A binder for this site on a PIN domain-containing protein from Micromonospora faces a mixed chemical problem. Nonpolar side chains lie among acidic and basic ones, across helices and loops that also offer backbone hydrogen bonds. The binder has to cover the greasy parts without leaving buried polar groups unpartnered.

The target sequence: MTEPDLPPVRLVLDRSALLAYLAGSMDVAEPIHEVAQDGVRFGVPAIVVAEVLAVADDPADRAMLHRLLERSACAVLSTWGEDWQELAYWRNFTGRVDLAAVVMAVLEHDACVLTGEAKVYGDGADLPVIRFPA

The starting binder, a nanobody: QVQLVESGGGLVQAGGSLRLSCAASGFDVDHQTVWWYRQAPGKEREWVAAIDSKRGPIWYADSVKGRFTISRDNAKNTVYLQMNSLKPEDTAVYYCNVPIFEDMWHVGEYWGQGTQVTVSA

The predicted pose of the binder on its target:
């Protein structure tokens, strides 16, 4: 099966990064801008979007999120049913299903994760992490 | 007013070449990342190539590496896609795209109307 070519995903946003973006953090906005300027994409797992929408009550924040997700440089990333064993493994490792989806996306795309809570990924995950102050 | 106009498409035999142009107005191509996409009938739009906002990296989809070359001519404010060794599977409408940042939270997405490329066996 031949999949369509898509620009590579080089940066994955977790829940902390997406919330900080909505809060106006330049520490998150700048890496997102640089990704588009480099001709690549940033990724947001769909599970992370769902978690953020659960706590984003302000209509302005929801509009801001929708605009971000609609960018050509944004990839909303799926978690596939056939990957249930890997999802379970990373859920157990990180303690959260949204973090599990992030880890899986980082590994699939050979990307970095942008995070304000780097410790949740542990020392043993060997993930490329870009930190911002939370 | 940001505008993008693609041209240079046409009918060509397999193994042939075409050069597509993306003529820009309302912004300078040397300060913007410009993306090429294509869409074949009944298929999802797919990415072809990108040239970044500086003299940095040029990116190509695996399906076109070694055959297609993206470049820009700042004097003409135009981005080119040179397509060599064309195959029937390259048949598509080709689009250029530019994301223009008004600020870090507001981005305008601009697309051209597209130019048809048809590669016969």
């Amino acid at each position: 099966m031949t999949e369509p070519d898509l620009p590579p995903v080089r940066l994955v946003l977790d829940r902390s990064a997406l919330l900080a973006y909505l809060a106006g953090s330049m520490d998150v906005a700048e890496p997102i801008h640089e990704v588009a300027q480099d001709g690549v994409r940033f990724g947001v797992p769909a599970i992370v979007v769902a978690e953020v929408l659960a706590v984003a009550d302000d209509p302005a924040d929801r509009a801001m999120l929708h605009r971000l997700l609609e960018r050509s440089a944004c990839a909303v990333l799926s978690t596939w049913g056939e990957d249930w064993q890997e999802l379970a493994y990373w859920r157990n490792f990180t303690g959260r299903v949204d973090l599990a989806a992030v880890v899986m996306a980082v590994l699939e795309h050979d990307a970095c994760v942008l995070t304000g809570e780097a410790k949740v990924y542990g020392d043993g995950a060997d993930l490329p992490v870009i930190r911002f102050p939370a | 007013q940001v505008q993008l106009v693609e041209s240079g498409g046409g009918l060509v035999q397999a193994g042939g070449s075409l050069r597509l142009s993306c003529a820009a107005s309302g912004f300078d191509v040397d300060h913007q990342t410009v993306w090429w996409y294509r869409q074949a009938p009944g298929k999802e739009r797919e990415w072809v190539a990108a040239i970044d906002s500086k003299r940095g990296p040029i990116w190509y989809a695996d399906s076109v590496k070694g055959r297609f070359t993206i470049s820009r001519d700042n004097a003409k404010n135009t981005v080119y896609l040179q397509m060599n060794s064309l195959k029937p599977e390259d048949t598509a409408v080709y689009y250029c795209n530019v994301p223009i940042f008004e600020d870090m939270w507001h981005v305008g997405e601009y697309w051209g109307q597209g130019t048809q490329v048809t590669v016969s066996a």

Numbering runs sequentially along each chain and follows no antibody scheme. All structures are computed, and each change in binding reflects how a structure prediction model rates the interface, with nothing measured. Each mutant is made from the template, the best design so far, and compared with it. CDR1, CDR2 and CDR3 are the nanobody's binding loops.

What happens with tyrosine in place of Thr33 in CDR1 and threonine in place of Met104 in CDR3?

Result: The mutant ranks far worse. In the template, Thr33 hydrogen-bonds to the backbone of target Ala36 and Gln37, while Met104 lies against the target's helical Met26, Ala29 and His33. Tyrosine may be too bulky or threonine too short, but the mutant has no reliable placement, and neither swap can be singled out.

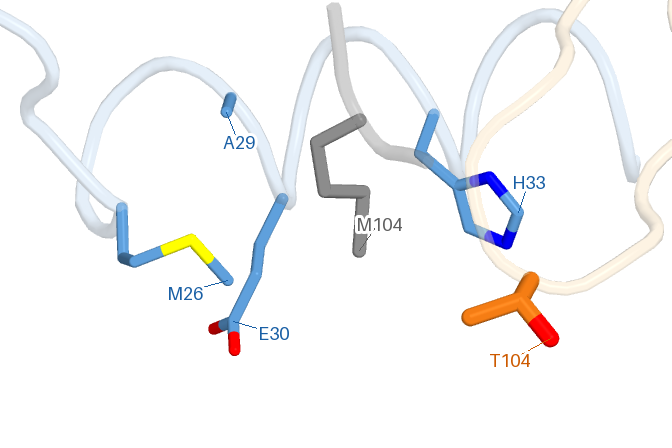
Threonine in place of Met104, overlaid on the template's pose, with the old side chain gray, the new one orange and target Met26, Ala29, Glu30 and His33 blue. In every panel, a dashed line is a polar contact in that particular model; only those that persist from model to model count as bonds in the text.

How does threonine in place of Trp59, in CDR2, fare?

Result: Predicted affinity is much lower. Trp59 covers Gly39 and Val40 in a target loop and hydrogen-bonds to the backbone of target Asp38. The new contacts are uncertain, but threonine probably cannot reach as far as the large indole ring.

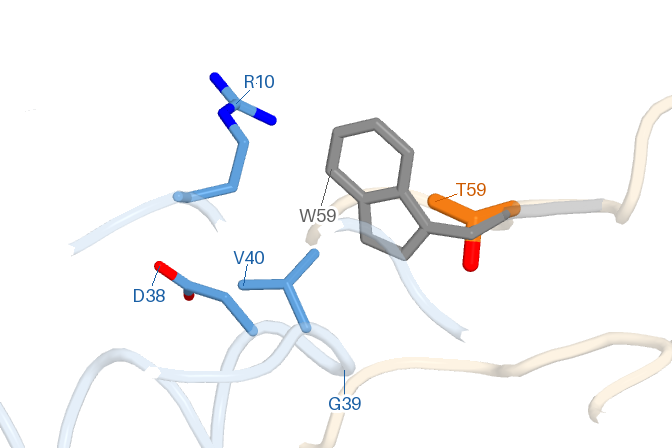
Threonine in place of Trp59, overlaid near target Asp38, Gly39 and Val40.

What follows from lysine in place of Met104 and glutamine in place of His106, both in CDR3?

Result: This pair scores far below the template. His106 rests against target Arg67 and hydrogen-bonds to it, and Met104 covers a largely nonpolar patch. Lysine would bring charge to that patch and glutamine removes a ring; without a dependable model of the complex, either could be responsible.

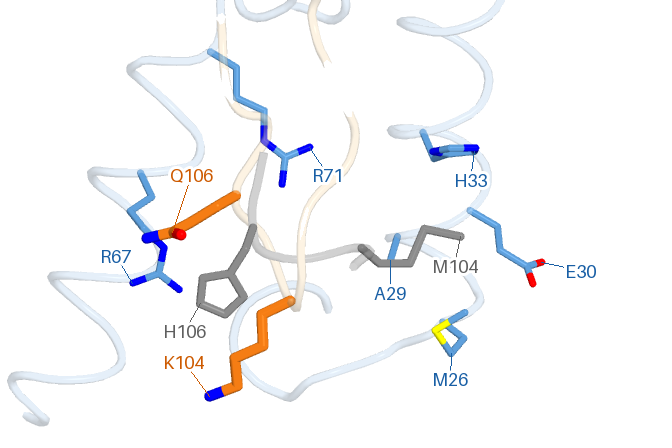
Lysine in place of Met104 and glutamine in place of His106, overlaid near target Met26, His33 and Arg67.

What about histidine in place of Asp52 in CDR2, with aspartate in place of Trp105 in CDR3?

Result: The mutant ranks much worse, and its position on the target is unresolved. Histidine would remove a possible repulsion between Asp52 and target Asp38. However, Trp105 spreads across target Tyr21, Gly24, Met26, Ala29 and Met64, a surface poorly suited to a small carboxylate. That is a plausible cause, though the swaps are not separated.

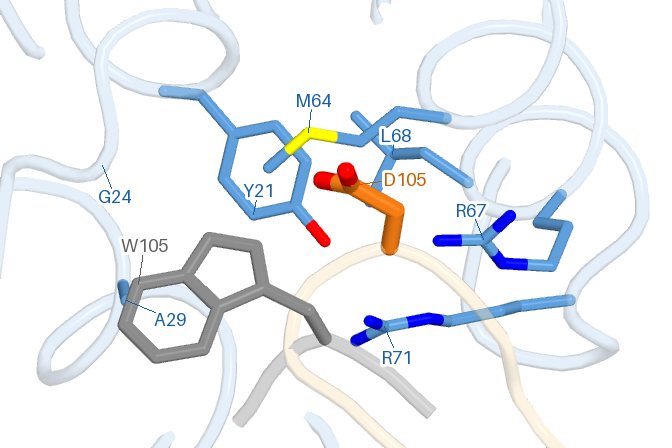
Aspartate in place of Trp105, overlaid near target Tyr21, Gly24, Ala29 and Met64.

How does leucine in place of Phe101, in CDR3, compare?

Result: It ranks worse. Phe101 touches both His33 and Ala36 on a target helix, whereas leucine keeps only His33. Nearby, binder Met104 gains contact with target Glu30 but loses its backbone hydrogen bond to target Arg71. Being nonpolar seems insufficient to replace the ring's reach and flat face.

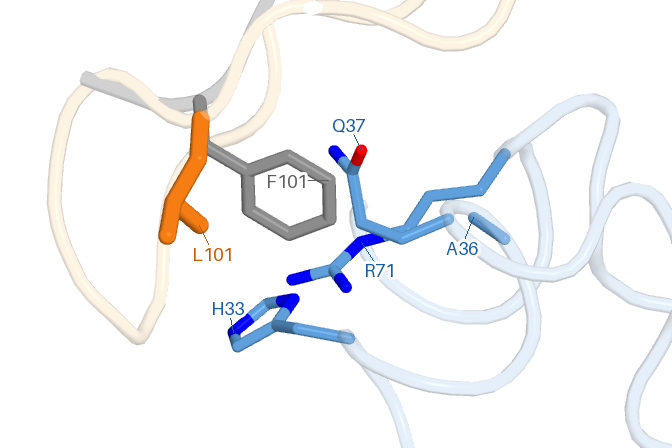
Leucine in place of Phe101, with target His33, Ala36, Gln37 and Arg71.

What does isoleucine in place of Met104 do?

Result: Predicted affinity is far lower, with no trustworthy binding arrangement. Isoleucine is hydrophobic too, but it branches close to the backbone. The fit against target Met26, Ala29 and His33 may depend on methionine's long, flexible chain.

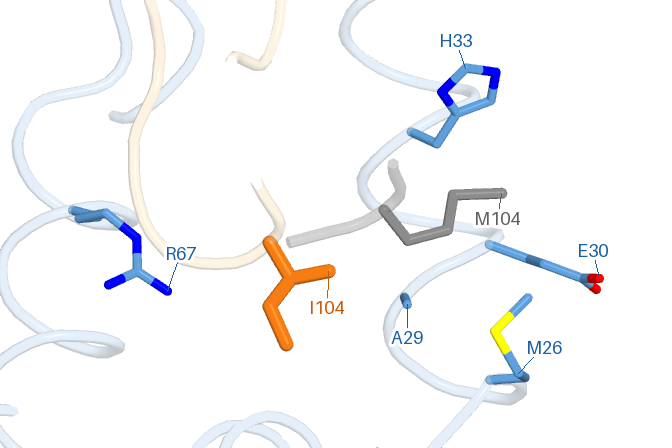
Isoleucine in place of Met104, overlaid near target Met26, Ala29 and His33.

Where does lysine in place of Phe101 rank?

Result: It ranks far worse than the template. A flexible, charged chain replaces the ring lying on target His33 and Ala36. Lysine's contacts cannot be assigned, but it presumably covers this helix face poorly.

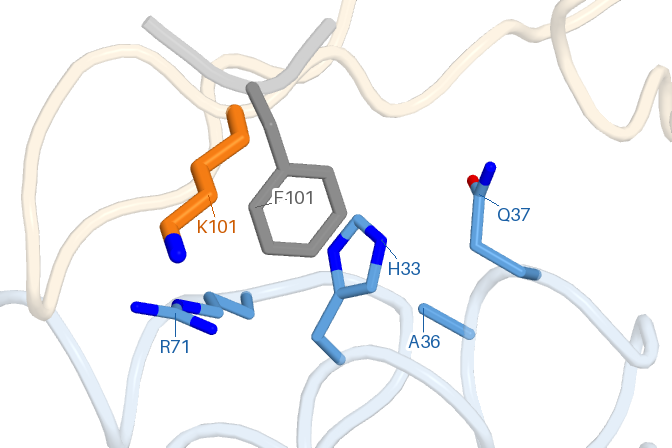
Lysine in place of Phe101, overlaid near target His33, Ala36 and Arg71.

What comes of glutamate in place of Asp52, together with serine in place of Val107 in CDR3?

Result: The mutant scores far below the template. Glutamate keeps a negative charge near target Asp38, while serine gives up the nonpolar bulk that Val107 sets against target Arg71. Either could hurt, and the modelled complex is too uncertain to distinguish them.

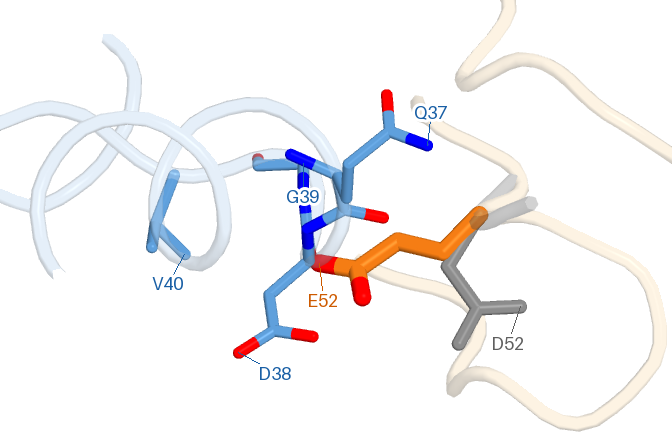
Glutamate in place of Asp52, overlaid near target Gln37, Asp38 and Gly39.

How does lysine in place of Met104 fare alone?

Result: It ranks much worse and finds no convincing placement, so this swap is damaging even with binder His106 intact. Lysine is long and unbranched like methionine, which suggests that the patch around target Met26 and Ala29 needs an uncharged side chain as well as a suitable shape.

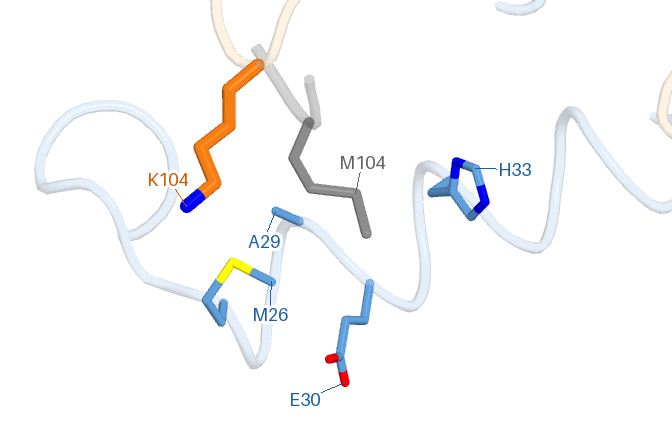
Lysine in place of Met104, overlaid near target Met26, Ala29, Glu30 and His33.

What is the effect of glycine in place of Asp52 and tryptophan in place of Val107?

Result: Modelled affinity is much lower. Glycine removes the like charge beside target Asp38, but also the side chain touching it, and may loosen CDR2. Tryptophan could crowd target Arg71 where valine fits. No reliable structure is available to decide between these explanations.

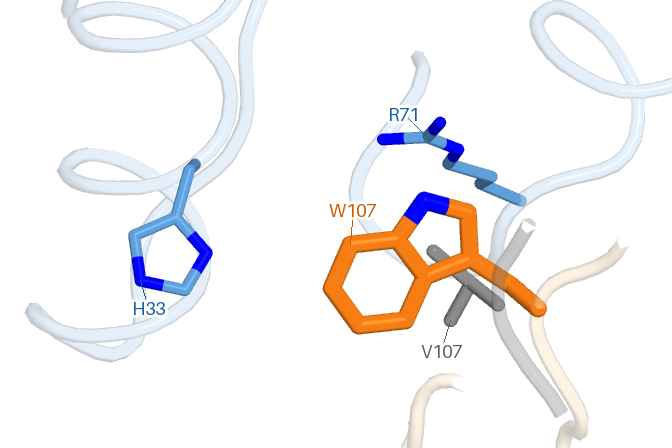
Tryptophan in place of Val107, overlaid near target His33 and Arg71.

What happens with serine in place of Phe101?

Result: The mutant scores far below the template, with an uncertain binding geometry. Small, polar serine probably leaves target His33 and Ala36 without the cover that the ring provides.

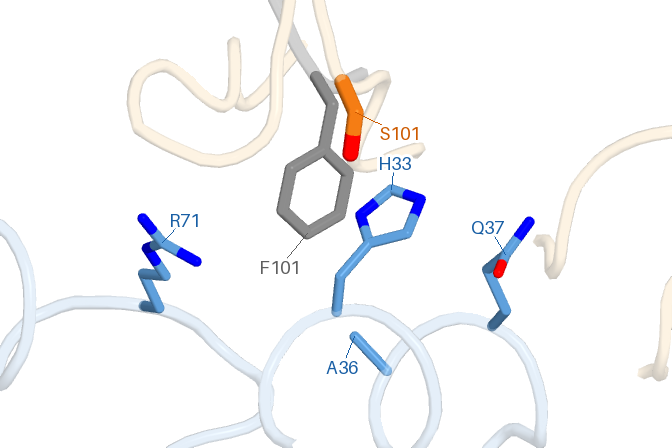
Serine in place of Phe101, with target His33, Ala36, Gln37 and Arg71.

How do glutamate in place of Phe101 and tyrosine in place of Trp105 fare together?

Result: They rank far worse. Glutamate puts charge where a ring meets target His33 and Ala36, and tyrosine offers less surface than tryptophan to the patch around target Tyr21 and Met64. The new contacts are unknown, as is each swap's share of the loss.

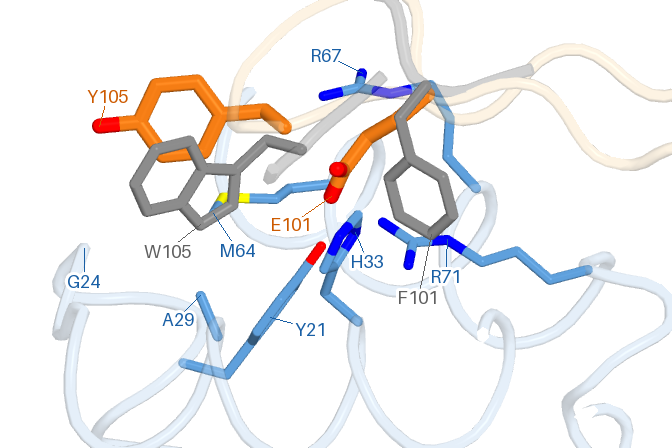
Tyrosine in place of Trp105 and glutamate in place of Phe101, overlaid near target Tyr21, His33 and Met64.

What about proline in place of Ser53, in CDR2, with lysine in place of Phe101?

Result: Predicted affinity is far lower, and no clear docking emerges. Ser53 hydrogen-bonds to target Gln37 through both backbone and side chain, whereas proline has neither an amide hydrogen nor a hydroxyl. Still, the lysine swap causes a large drop alone, so proline's own effect is unclear.

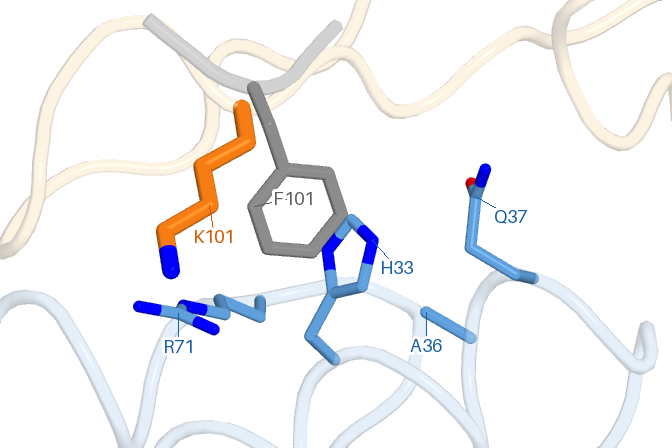
Lysine in place of Phe101 in the double mutant, overlaid near target His33, Ala36 and Gln37.

Where does threonine in place of Phe101 stand?

Result: It scores far below the template. Threonine has a methyl group that serine lacks, but is probably still too short to span target His33 and Ala36. The prediction leaves its actual contacts in doubt.

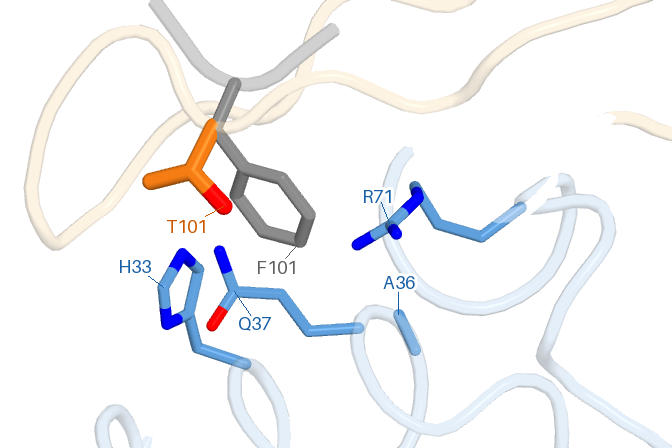
Threonine in place of Phe101, with target His33, Ala36, Gln37 and Arg71.

What does lysine in place of Ser53 do?

Result: The mutant ranks much worse and cannot be placed reliably. Lysine could in principle keep the backbone hydrogen bond to target Gln37, so the loss may reflect the missing hydroxyl or too much bulk and charge where the chains approach closely.

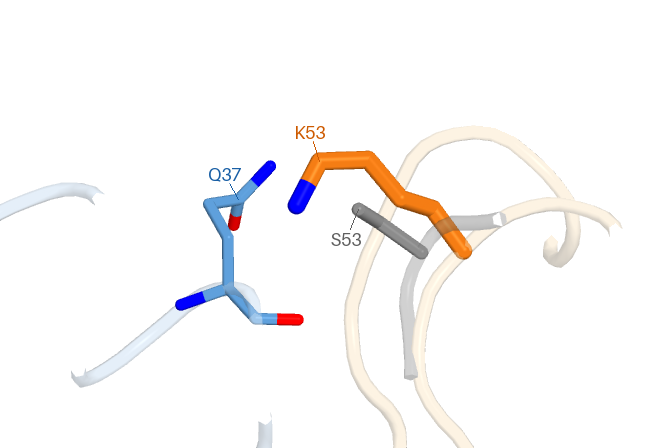
Lysine in place of Ser53, overlaid near target Gln37.

How does tyrosine in place of Trp59 compare?

Result: Computed affinity is much lower, with no well-defined complex. Tyrosine is aromatic and can donate a hydrogen bond, but its ring is smaller and its donor sits elsewhere. Together with the threonine mutant, this suggests that the target surface from Asp38 to Val40 favors the indole's size and shape.

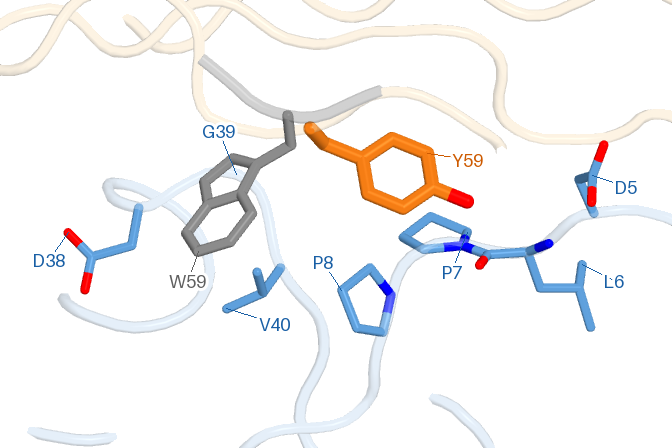
Tyrosine in place of Trp59, overlaid near target Pro8, Asp38, Gly39 and Val40.

What follows from serine in place of Thr33 and tyrosine in place of Phe101?

Result: The mutant ranks better, and both swaps pass into the template. Ser33 keeps the hydrogen bond to the backbone of target Ala36 and still touches target Gln37, now bonding to it through its own backbone. Tyr101 stays against target His33, loses contact with Ala36 and adds a hydrogen bond to target Arg71. Binder Trp35 also gains contact with target Ala36 and Arg41, and binder Ser53 with target Gln37. Keeping the ring while adding a hydroxyl plausibly helps, but neither swap is tested alone.

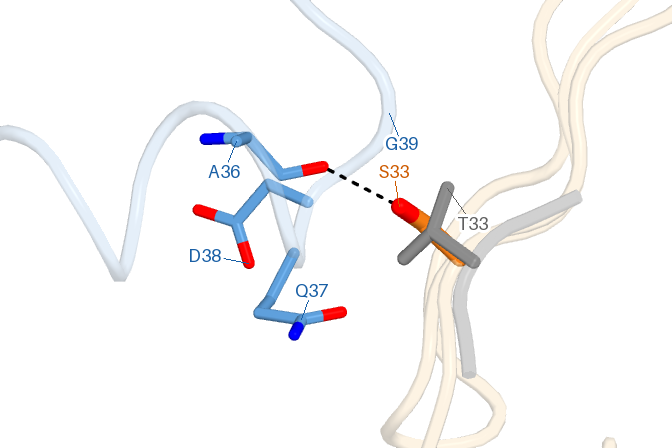
Serine in place of Thr33, with target Ala36, Gln37, Asp38 and Gly39.

What happens with phenylalanine in place of Asn97, at the base of CDR3?

Result: It scores above the template, and the swap is kept. Asn97 only grazes Ser72 in a target loop, while the larger ring settles against it. Binder Trp35 gains contact with target Ala73, and binder Glu44 loses contact with target Pro4. The ring probably fills space that asparagine leaves open.

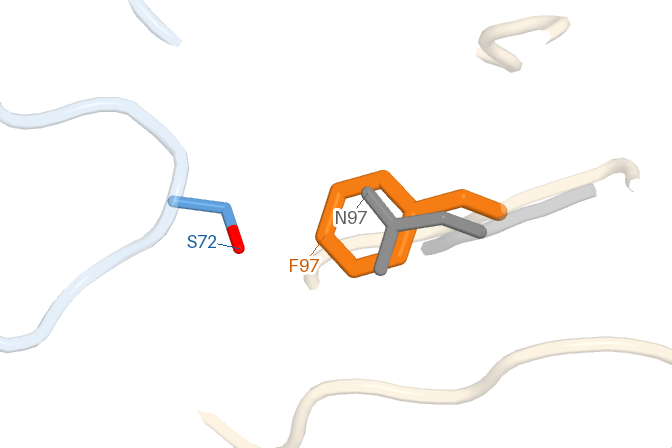
Phenylalanine in place of Asn97, with target Ser72.

The best design overall carries Ser33, Phe97 and Tyr101, and ranks far better than the starting nanobody, with a confidently predicted interface.

Its sequence: QVQLVESGGGLVQAGGSLRLSCAASGFDVDHQSVWWYRQAPGKEREWVAAIDSKRGPIWYADSVKGRFTISRDNAKNTVYLQMNSLKPEDTAVYYCFVPIYEDMWHVGEYWGQGTQVTVSA

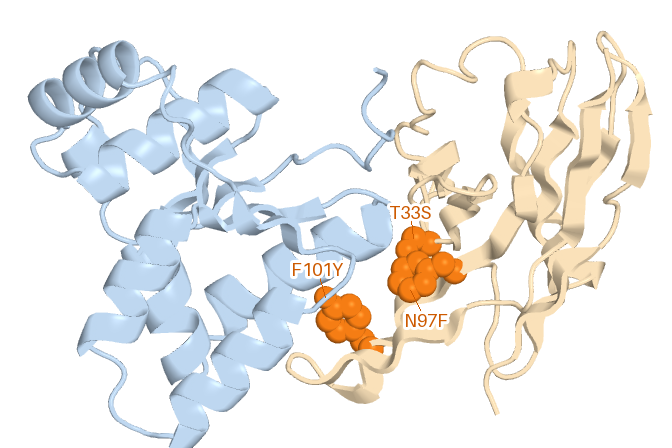
The whole final complex, with the target pale blue, the binder pale orange and the swapped side chains Ser33, Phe97 and Tyr101 as orange spheres.

Against this target, the predictions favor a CDR3 that covers the helices with closely fitted, largely nonpolar side chains. That means an aromatic ring at binder position 101, where tyrosine also reaches target Arg71, and flexible, uncharged methionine at 104. Phenylalanine at 97 extends the cover to target Ser72. Binder Trp105, His106 and Val107 look worth keeping, although they are only ever changed alongside other swaps.

Along the target stretch from Ala36 to Val40, the favored binder has small hydroxyl-bearing residues at 33 and 53 and tryptophan at 59. In the final model, Trp59 lies on target Pro8 and Val40 without its earlier hydrogen bond, hinting that its surface matters most. Binder Trp35, Trp47 and Glu109 also contribute contacts but remain untested.

The predictions disfavor small or charged residues at 101, isoleucine or lysine at 104, lysine at 53 and smaller side chains at 59. Whether relieving the like charges of binder Asp52 and target Asp38 would help remains open, because no mutant changes that position alone.